The site studied here, on a bacterial DUF433 domain-containing protein, posed a problem of mixed chemistry. Its helices placed the acidic Asp35 and Glu45 among Leu32, Asn36 and Phe39, while its loops presented His18, Arg27, Trp29 and Tyr50. A binder had to cover greasy surface while accommodating charges of both signs. All structures and binding effects described here were computational predictions, not measurements.

The target sequence was: MKVTDWKERISIDPNVCHGKPCIKGTRIWVSLIVDNLAFGSSEEEIFEAYPSLTREDIRAALAYAAEMARERYVDIPIKQTA

The starting nanobody, numbered sequentially rather than by an antibody scheme, was: QVQLVESGGGLVQAGGSLRLSCAASRSDVIFYSMGWYRQAPGKQRELVADIIGLKRTNYADSVKGRFTIARDNAKNTAYLQMNSLKPEDTAVYYCNAILADDGGKRLWGQGTQVTVSS

Folding the sequences together gives this model.
């Protein structure tokens, strides 16, 4: 099983979901999943609301988001804690 | 084809409350967001409140603290609780939703009148 490789579960094709990242086979936007998690939805609540999703799909969405956050010439964190 | 069915409008005195409902005509569709816009005579349509996914809410500054949006995903229904109503809240309120599975297609309800008398 290749659940740890988000590329196997996420489409970024311009002809699918209007080029927005989505879970393959579902057309559910990655941003919808990340928004739900960021605003306090549990995985159980997400599965109940979007039954086509699996735990592996959630992990793929998070892995995608982490990769996008890791891109870094633009995100030069300034010492915000100081 | 999916339609949005609005209810709950009417006439109310200032300081009163109303609860708007917006239900999808089918339960098997997935919405990215649901919410309300309003339009008063001679004014542009403006966002009142929306909910993205299950819990992410946004409100117009003019209604913060008075209006609450919530969503029942099992029924594909959104609710707008409107408290402490003011005459300036008088408008036609339009339900709006964005489909998650059809390129983000935006749907509009037919609108429901809310009139707040002083």
């Amino acid at each position: 099983m290749k659940v740890t490789d988000w590329k196997e579960r996420i489409s970024i094709d311009p002809n699918v979901c209007h080029g927005k990242p989505c879970i393959k086979g579902t057309r559910i936007w990655v941003s919808l999943i990340v928004d739900n998690l960021a605003f306090g939805s549990s995985e159980e609540e997400i599965f109940e609301a979007y039954p086509s999703l699996t735990r592996e799909d959630i992990r793929a969405a998070l892995a995608y988001a982490a990769e996008m956050a890791r891109e870094r010439y633009v995100d030069i964190p300034i010492k915000q804690t100081a | 084809q999916v339609q949005l069915v609005e209810s709950g409008g009417g006439l109310v005195q200032a300081g009163g409350s109303l609860r708007l409902s917006c239900a999808a005509s089918r339960s098997d569709v997935i919405f990215y967001s649901m919410g309300w816009y309003r339009q008063a005579p001679g004014k542009q349509r403006e966002l009142v409140a929306d909910i993205i996914g299950l819990k992410r809410t946004n409100y117009a500054d003019s209604v913060k603290g008075r209006f609450t949006i919530a969503r029942d995903n099992a029924k594909n229904t959104a609710y707008l609780q409107m408290n402490s109503l003011k005459p300036e809240d008088t408008a036609v309120y339009y339900c709006n939703a964005i489909l998650a599975d059809d390129g983000g297609k935006r749907l509009w309800g037919q609108g429901t009148q809310v009139t707040v008398s002083s």

In the first step, the binder carrying D101Q was predicted to bind about as well as the starting design. Asp101 in CDR3 had rested against the target's Arg27, whereas glutamine only grazed Thr26, Arg27 and Trp29. The negative charge apparently contributed little, and the mutation was not kept.

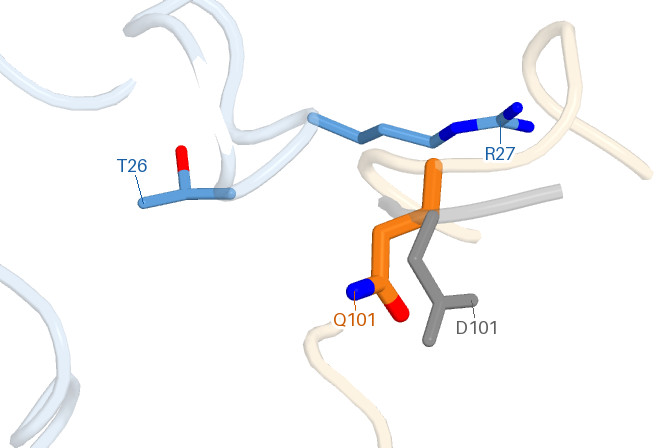
D101Q beside target Thr26 and Arg27, with the old side chain gray, the new one orange and target residues blue. The close-ups each come from a single predicted structure, whose polar contacts are dashed; the discussion ignores those that don't recur across predictions.

For K55E, in CDR2, the computed result was a large loss, with no reliable pose. Lys55 had lain along the target's Phe39, Gly40 and Ser41, hydrogen bonding to the Gly40 backbone and forming a salt bridge with Glu45. Reversing the charge probably turned that attraction into repulsion.

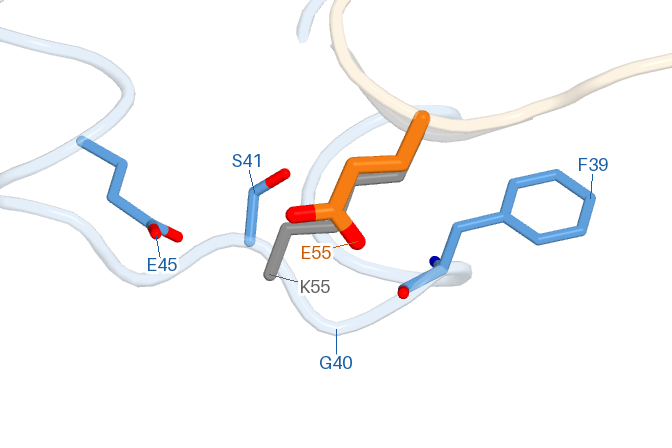
K55E with target Phe39, Gly40, Ser41 and Glu45.

L54Y with G103Q sharply reduced predicted binding and left the binder's placement uncertain. Leu54 had fitted against the target's Asn36, Glu45 and Ala49, its backbone hydrogen bonded to Asn36, while Gly103 in CDR3 had skimmed His18 and Trp29. Either larger side chain could have caused crowding.

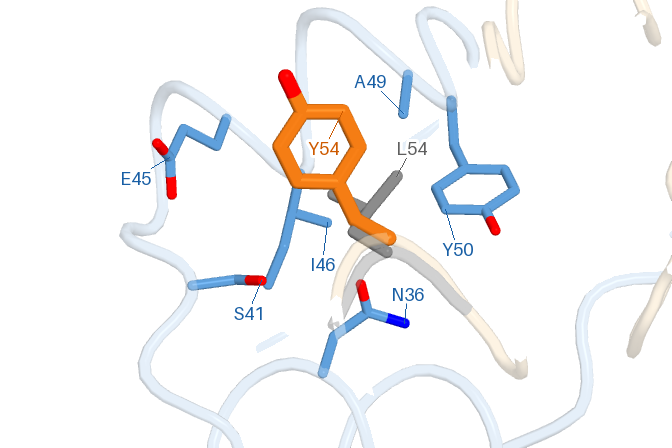
L54Y among target Asn36, Glu45, Ala49 and their neighbors.

With Y32M, I52V and L54E, the modelled interaction was far weaker than that of the best design so far, and no dependable complex emerged. Tyr32 in CDR1 had covered the target's Trp29 and Leu32, and Ile52 in CDR2 had touched Asp35. The mutations removed an aromatic ring, shortened a hydrophobic side chain and put an acid near the target's Glu45, any of which might have been costly.

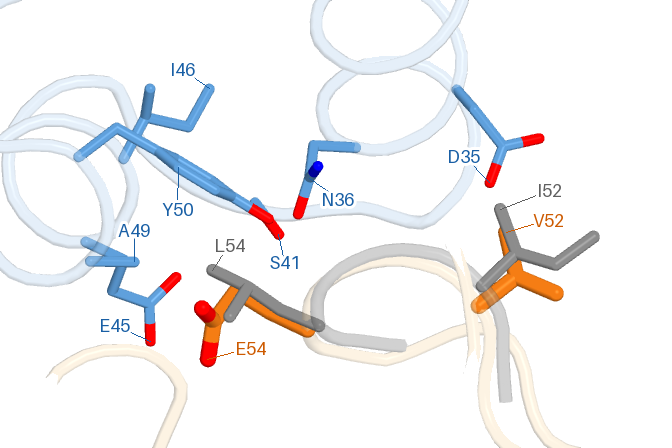
L54E and I52V near target Asp35, Asn36, Glu45 and Ala49.

Examined alone, G53R gave a large predicted loss and no credible pose. Gly53 in CDR2 had sat just within reach of the target's Leu32, Asn36 and Tyr50, in a space that was probably too tight for arginine.

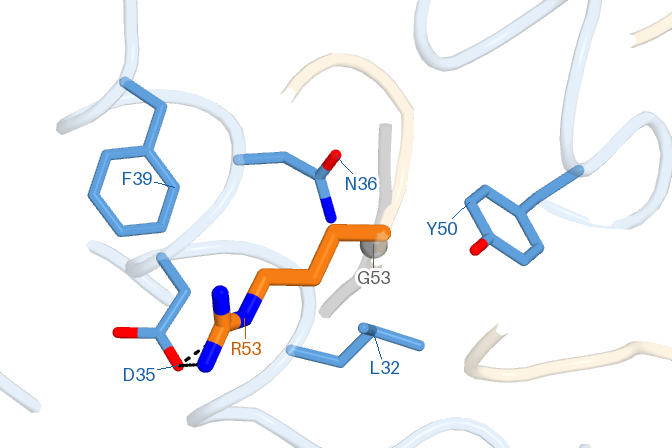
G53R with target Leu32, Asp35, Asn36, Phe39 and Tyr50.

The pair I30L and R56I also lowered predicted binding greatly, and the model could not place the binder with confidence. Ile30 in CDR1 had contacted the target's Ile28 and Tyr50, while Arg56 in CDR2 had paired with Asp35 and leaned on Phe39. The effect of reshaping the first side chain could not be separated from that of making the second branched and nonpolar.

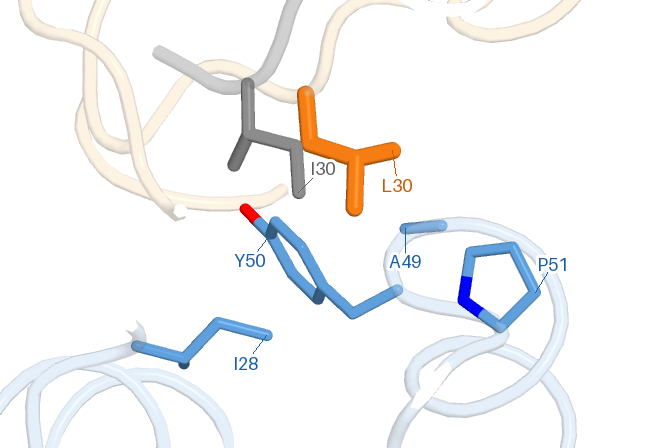
I30L with target Ile28, Ala49, Tyr50 and Pro51.

Carrying G53P, T57K and D101T, the binder was expected to bind more weakly. Pro53 reached the target's Leu32, Asp35, Asn36 and Phe39, but the binder's Leu54 lost its backbone hydrogen bond to Asn36 and its contact with Glu45, and Arg56 lost its salt bridge. Position 57 stayed clear of the target, and Thr101 still touched Arg27. The rigid proline may have displaced CDR2, although it was not tested alone.

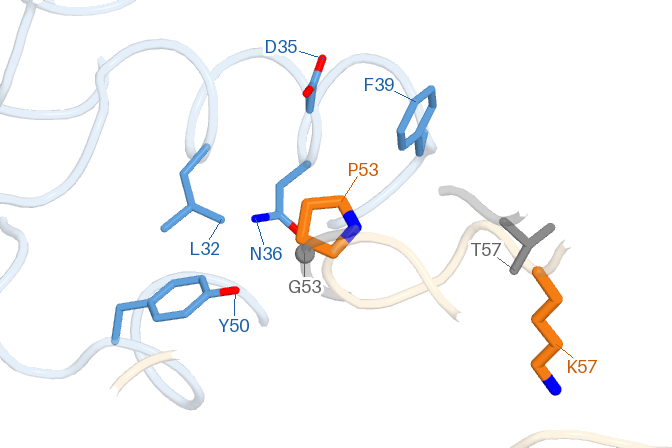
G53P and T57K, shown with target Leu32, Asp35, Asn36, Phe39 and Tyr50.

For I30Y, Y32V and G53R, the calculation returned a severe loss and no trustworthy pose. The CDR1 mutations added bulk beside the target's Ile28 and Tyr50 and removed the ring from Trp29 and Leu32. Because G53R had been so damaging alone, little could be learned about them.

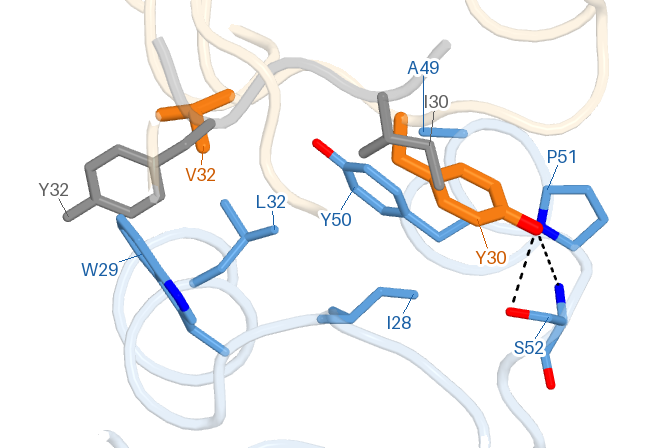
I30Y and Y32V near target Ile28, Trp29, Leu32 and Tyr50.

R56N with G103P made little difference to predicted binding. Asn56 replaced the salt bridge to the target's Asp35 with a hydrogen bond and still touched Phe39, while Pro103 settled against His18 and Trp29. A positive charge at position 56 thus seemed dispensable, unless the proline had compensated. The starting design remained the best so far.

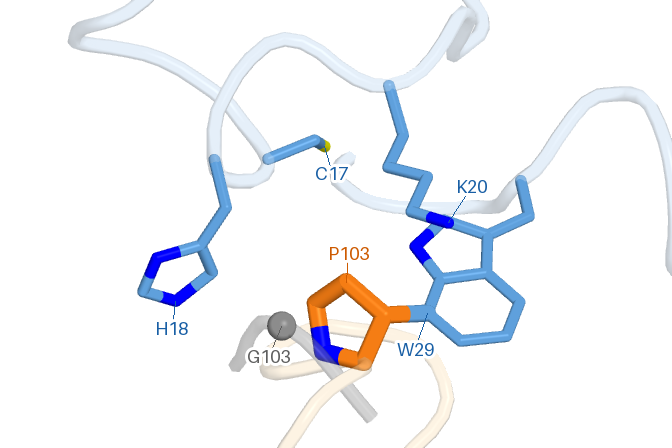
G103P near target Cys17, His18, Lys20 and Trp29, with the old binder laid onto the new pose.

With G53A, L99D and A100I, the modelled interaction was stronger, and this variant became the best design so far. Ala53 met the target's Asp35 and Asn36, and Ile100 in CDR3 lay against Trp29, which alanine had scarcely reached. Position 99 made no lasting contact before or after. The binder's Tyr32 also gained contact with Ser31, and its Asp101 a backbone hydrogen bond to His18, although Ile30 left Ile28 and Leu54 left Glu45. Filling two small gaps with nonpolar groups plausibly helped, but no mutation could be credited individually.

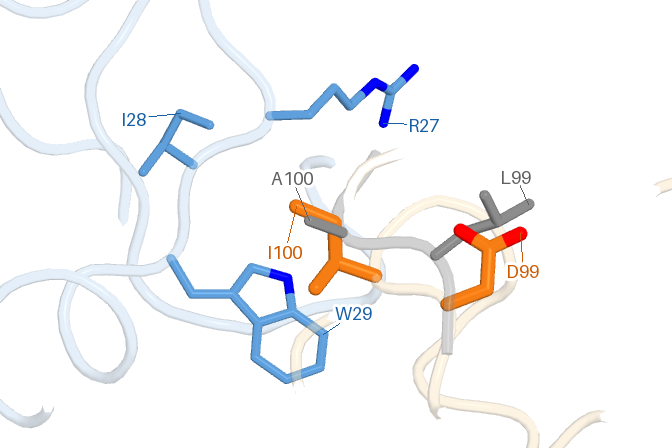
A100I and L99D, shown with target Arg27, Ile28 and Trp29.

On this new background, I98L with D101W gave a predicted gain, and both were carried forward. Leu98 in CDR3 reached the target's Trp29, with which isoleucine had made no stable contact. Trp101 lay against Arg27, and its backbone hydrogen bond moved there from His18. In CDR1, Ile30 regained the target's Ile28 and Tyr32 hydrogen bonded to Ser31. Better coverage of Trp29, the new contacts with Arg27, or both could have been responsible.

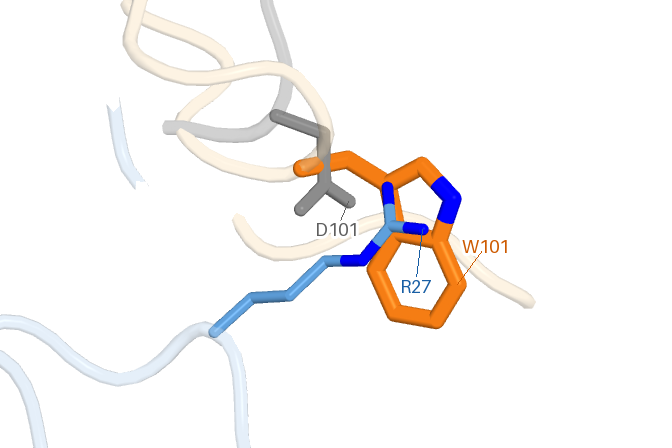
D101W with target Arg27.

L54M with I100D markedly reduced computed binding. Met54 preserved the backbone hydrogen bond to the target's Asn36 and gained Glu45 and Ile46, while losing Tyr50. Asp100 abandoned Trp29 for His18, and the binder's Trp101 lost its hydrogen bond to Arg27. Taking a hydrophobic partner from Trp29 seemed the likelier cause, though methionine could not be excluded.

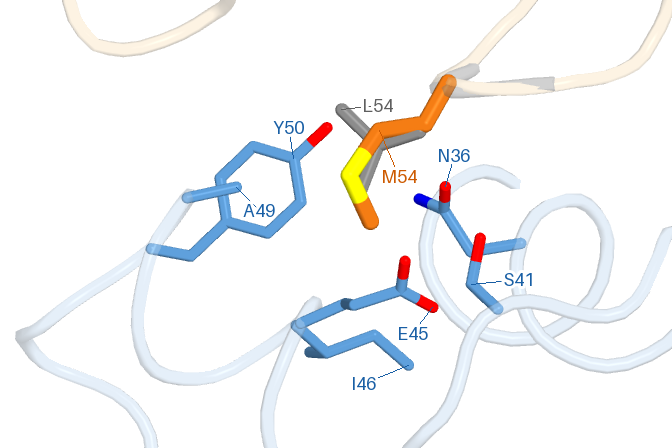
L54M among target Asn36, Glu45, Ile46, Tyr50 and their neighbors.

Carrying R56G, the binder was predicted to bind more strongly, and it became the best design so far. The salt bridge to the target's Asp35 disappeared and glycine hardly touched Phe39, but the binder's Ile52 now rested on that ring. Removing the long side chain may have let CDR2 seat more closely, outweighing the lost ion pair.

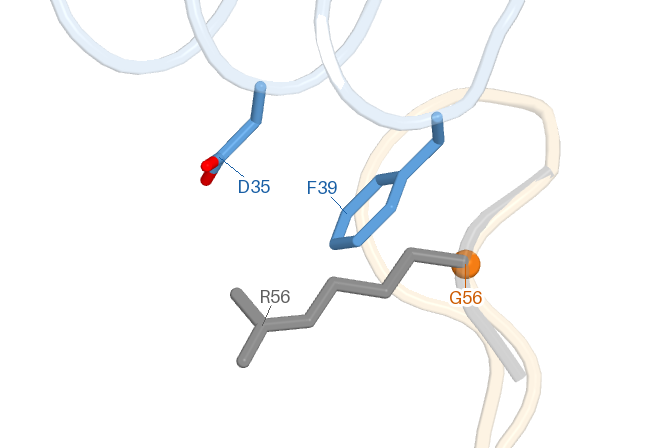
R56G with target Asp35 and Phe39.

The computed result for W101S, G103D and K105R was approximate parity, and none was kept. Ser101 retained only a glancing contact with the target's Arg27. Gly103 had by now formed a backbone-to-backbone hydrogen bond with Val16, whereas Asp103 merely brushed His18. Position 105, also in CDR3, had no persistent contact in either form. The lost contacts did not explain the unchanged outcome.

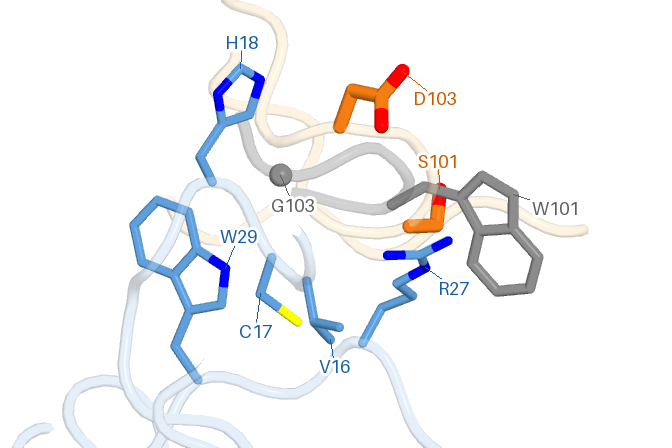
G103D and W101S with target Val16, Cys17, His18, Arg27 and Trp29.

W101S alone left predicted binding essentially unchanged and was not adopted. Serine kept the backbone hydrogen bond to the target's Arg27 but gave up the packing against it. The indole ring therefore seemed to add little, which hinted that the earlier gain owed more to Leu98 or to the backbone arrangement.

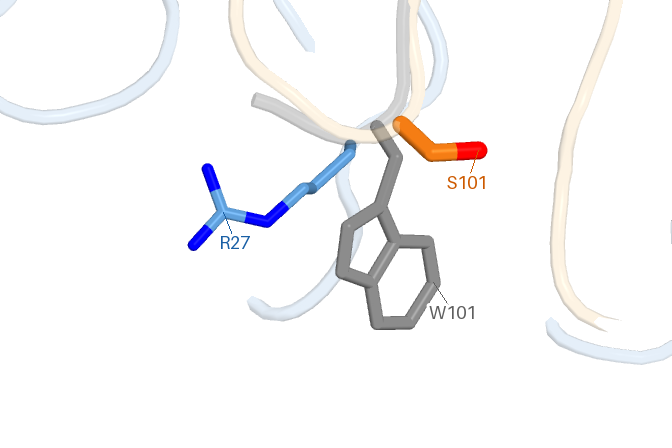
W101S with target Arg27.

With A53S, G56R and G103D, the modelled interaction was much weaker. Ser53 hydrogen bonded to the target's Asp35, Arg56 restored its salt bridge to the same residue, and Asp103 exchanged Val16 for His18. The binder's Lys55 gained a hydrogen bond to Gly40, but its Tyr32 lost those to Ser31 and Leu32. The return of arginine probably accounted for part of the loss, and the new polar contacts may have come at the expense of CDR1.

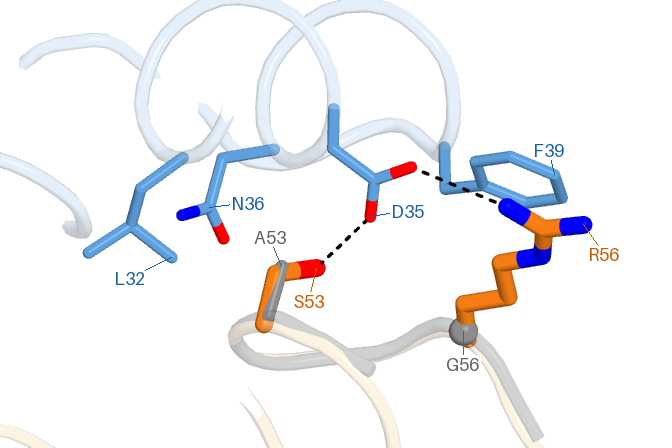
A53S and G56R with target Leu32, Asp35, Asn36 and Phe39.

For G103D with K105R, the prediction was again parity, so neither was kept. Asp103 gave up the hydrogen bond to the target's Val16, while the binder's Gly104 formed one to His18 through its backbone, and Arg105 remained uninvolved. This stretch of CDR3 seemed able to trade one backbone anchor for another.

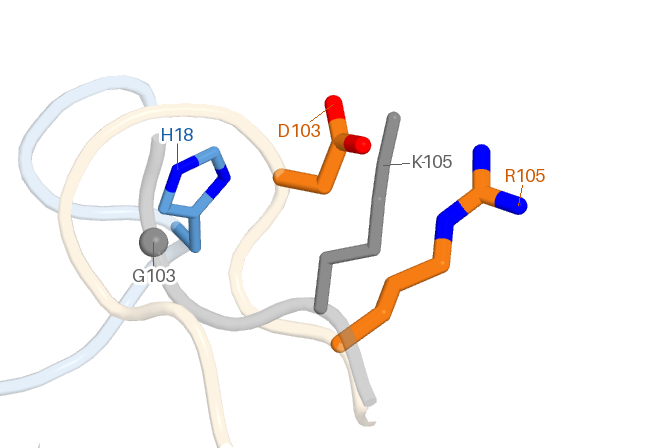
G103D and K105R near target His18, with the old binder laid onto the new pose.

The best design overall carried G53A, R56G, I98L, L99D, A100I and D101W. It was predicted to bind far better than the starting design, with a confidently modelled interface.

Its sequence was: QVQLVESGGGLVQAGGSLRLSCAASRSDVIFYSMGWYRQAPGKQRELVADIIALKGTNYADSVKGRFTIARDNAKNTAYLQMNSLKPEDTAVYYCNALDIWDGGKRLWGQGTQVTVSS

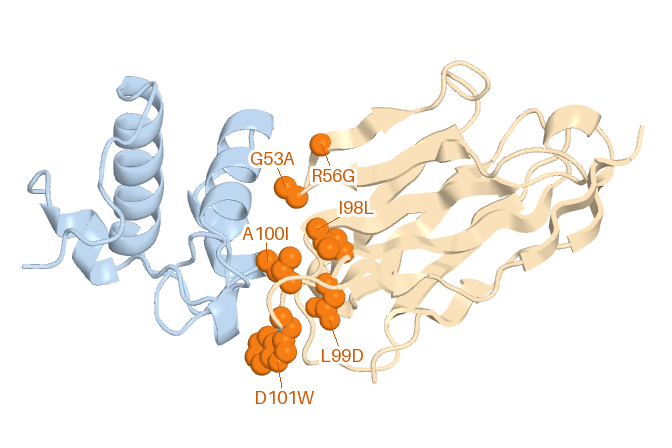
The final complex, with the target pale blue, the binder pale orange and side chains that differ from the start as orange spheres.

Taken together, the predictions favored hydrophobic cover for the target's Trp29, supplied by the binder's Tyr32, Leu98 and Ile100, with Tyr32 also hydrogen bonding to Ser31, Asp35 and the Leu32 backbone, and Ile30 resting on Ile28. In CDR2 they favored Ile52 against the target's Phe39, a small residue such as alanine at 53, leucine at 54 with its backbone bonded to Asn36, a positive Lys55 facing Glu45, and glycine at 56. The binder's Asp102 paired with the target's Arg27, while positions 101 and 103 offered backbone hydrogen bonds and tolerated different side chains. The clearest things to avoid were an acid at 55, arginine at 53, and keeping arginine at 56 merely for its salt bridge. Replacing Ile30, Tyr32 or Leu54, or placing an acid at 100, also accompanied large predicted losses, although only in combination with other mutations.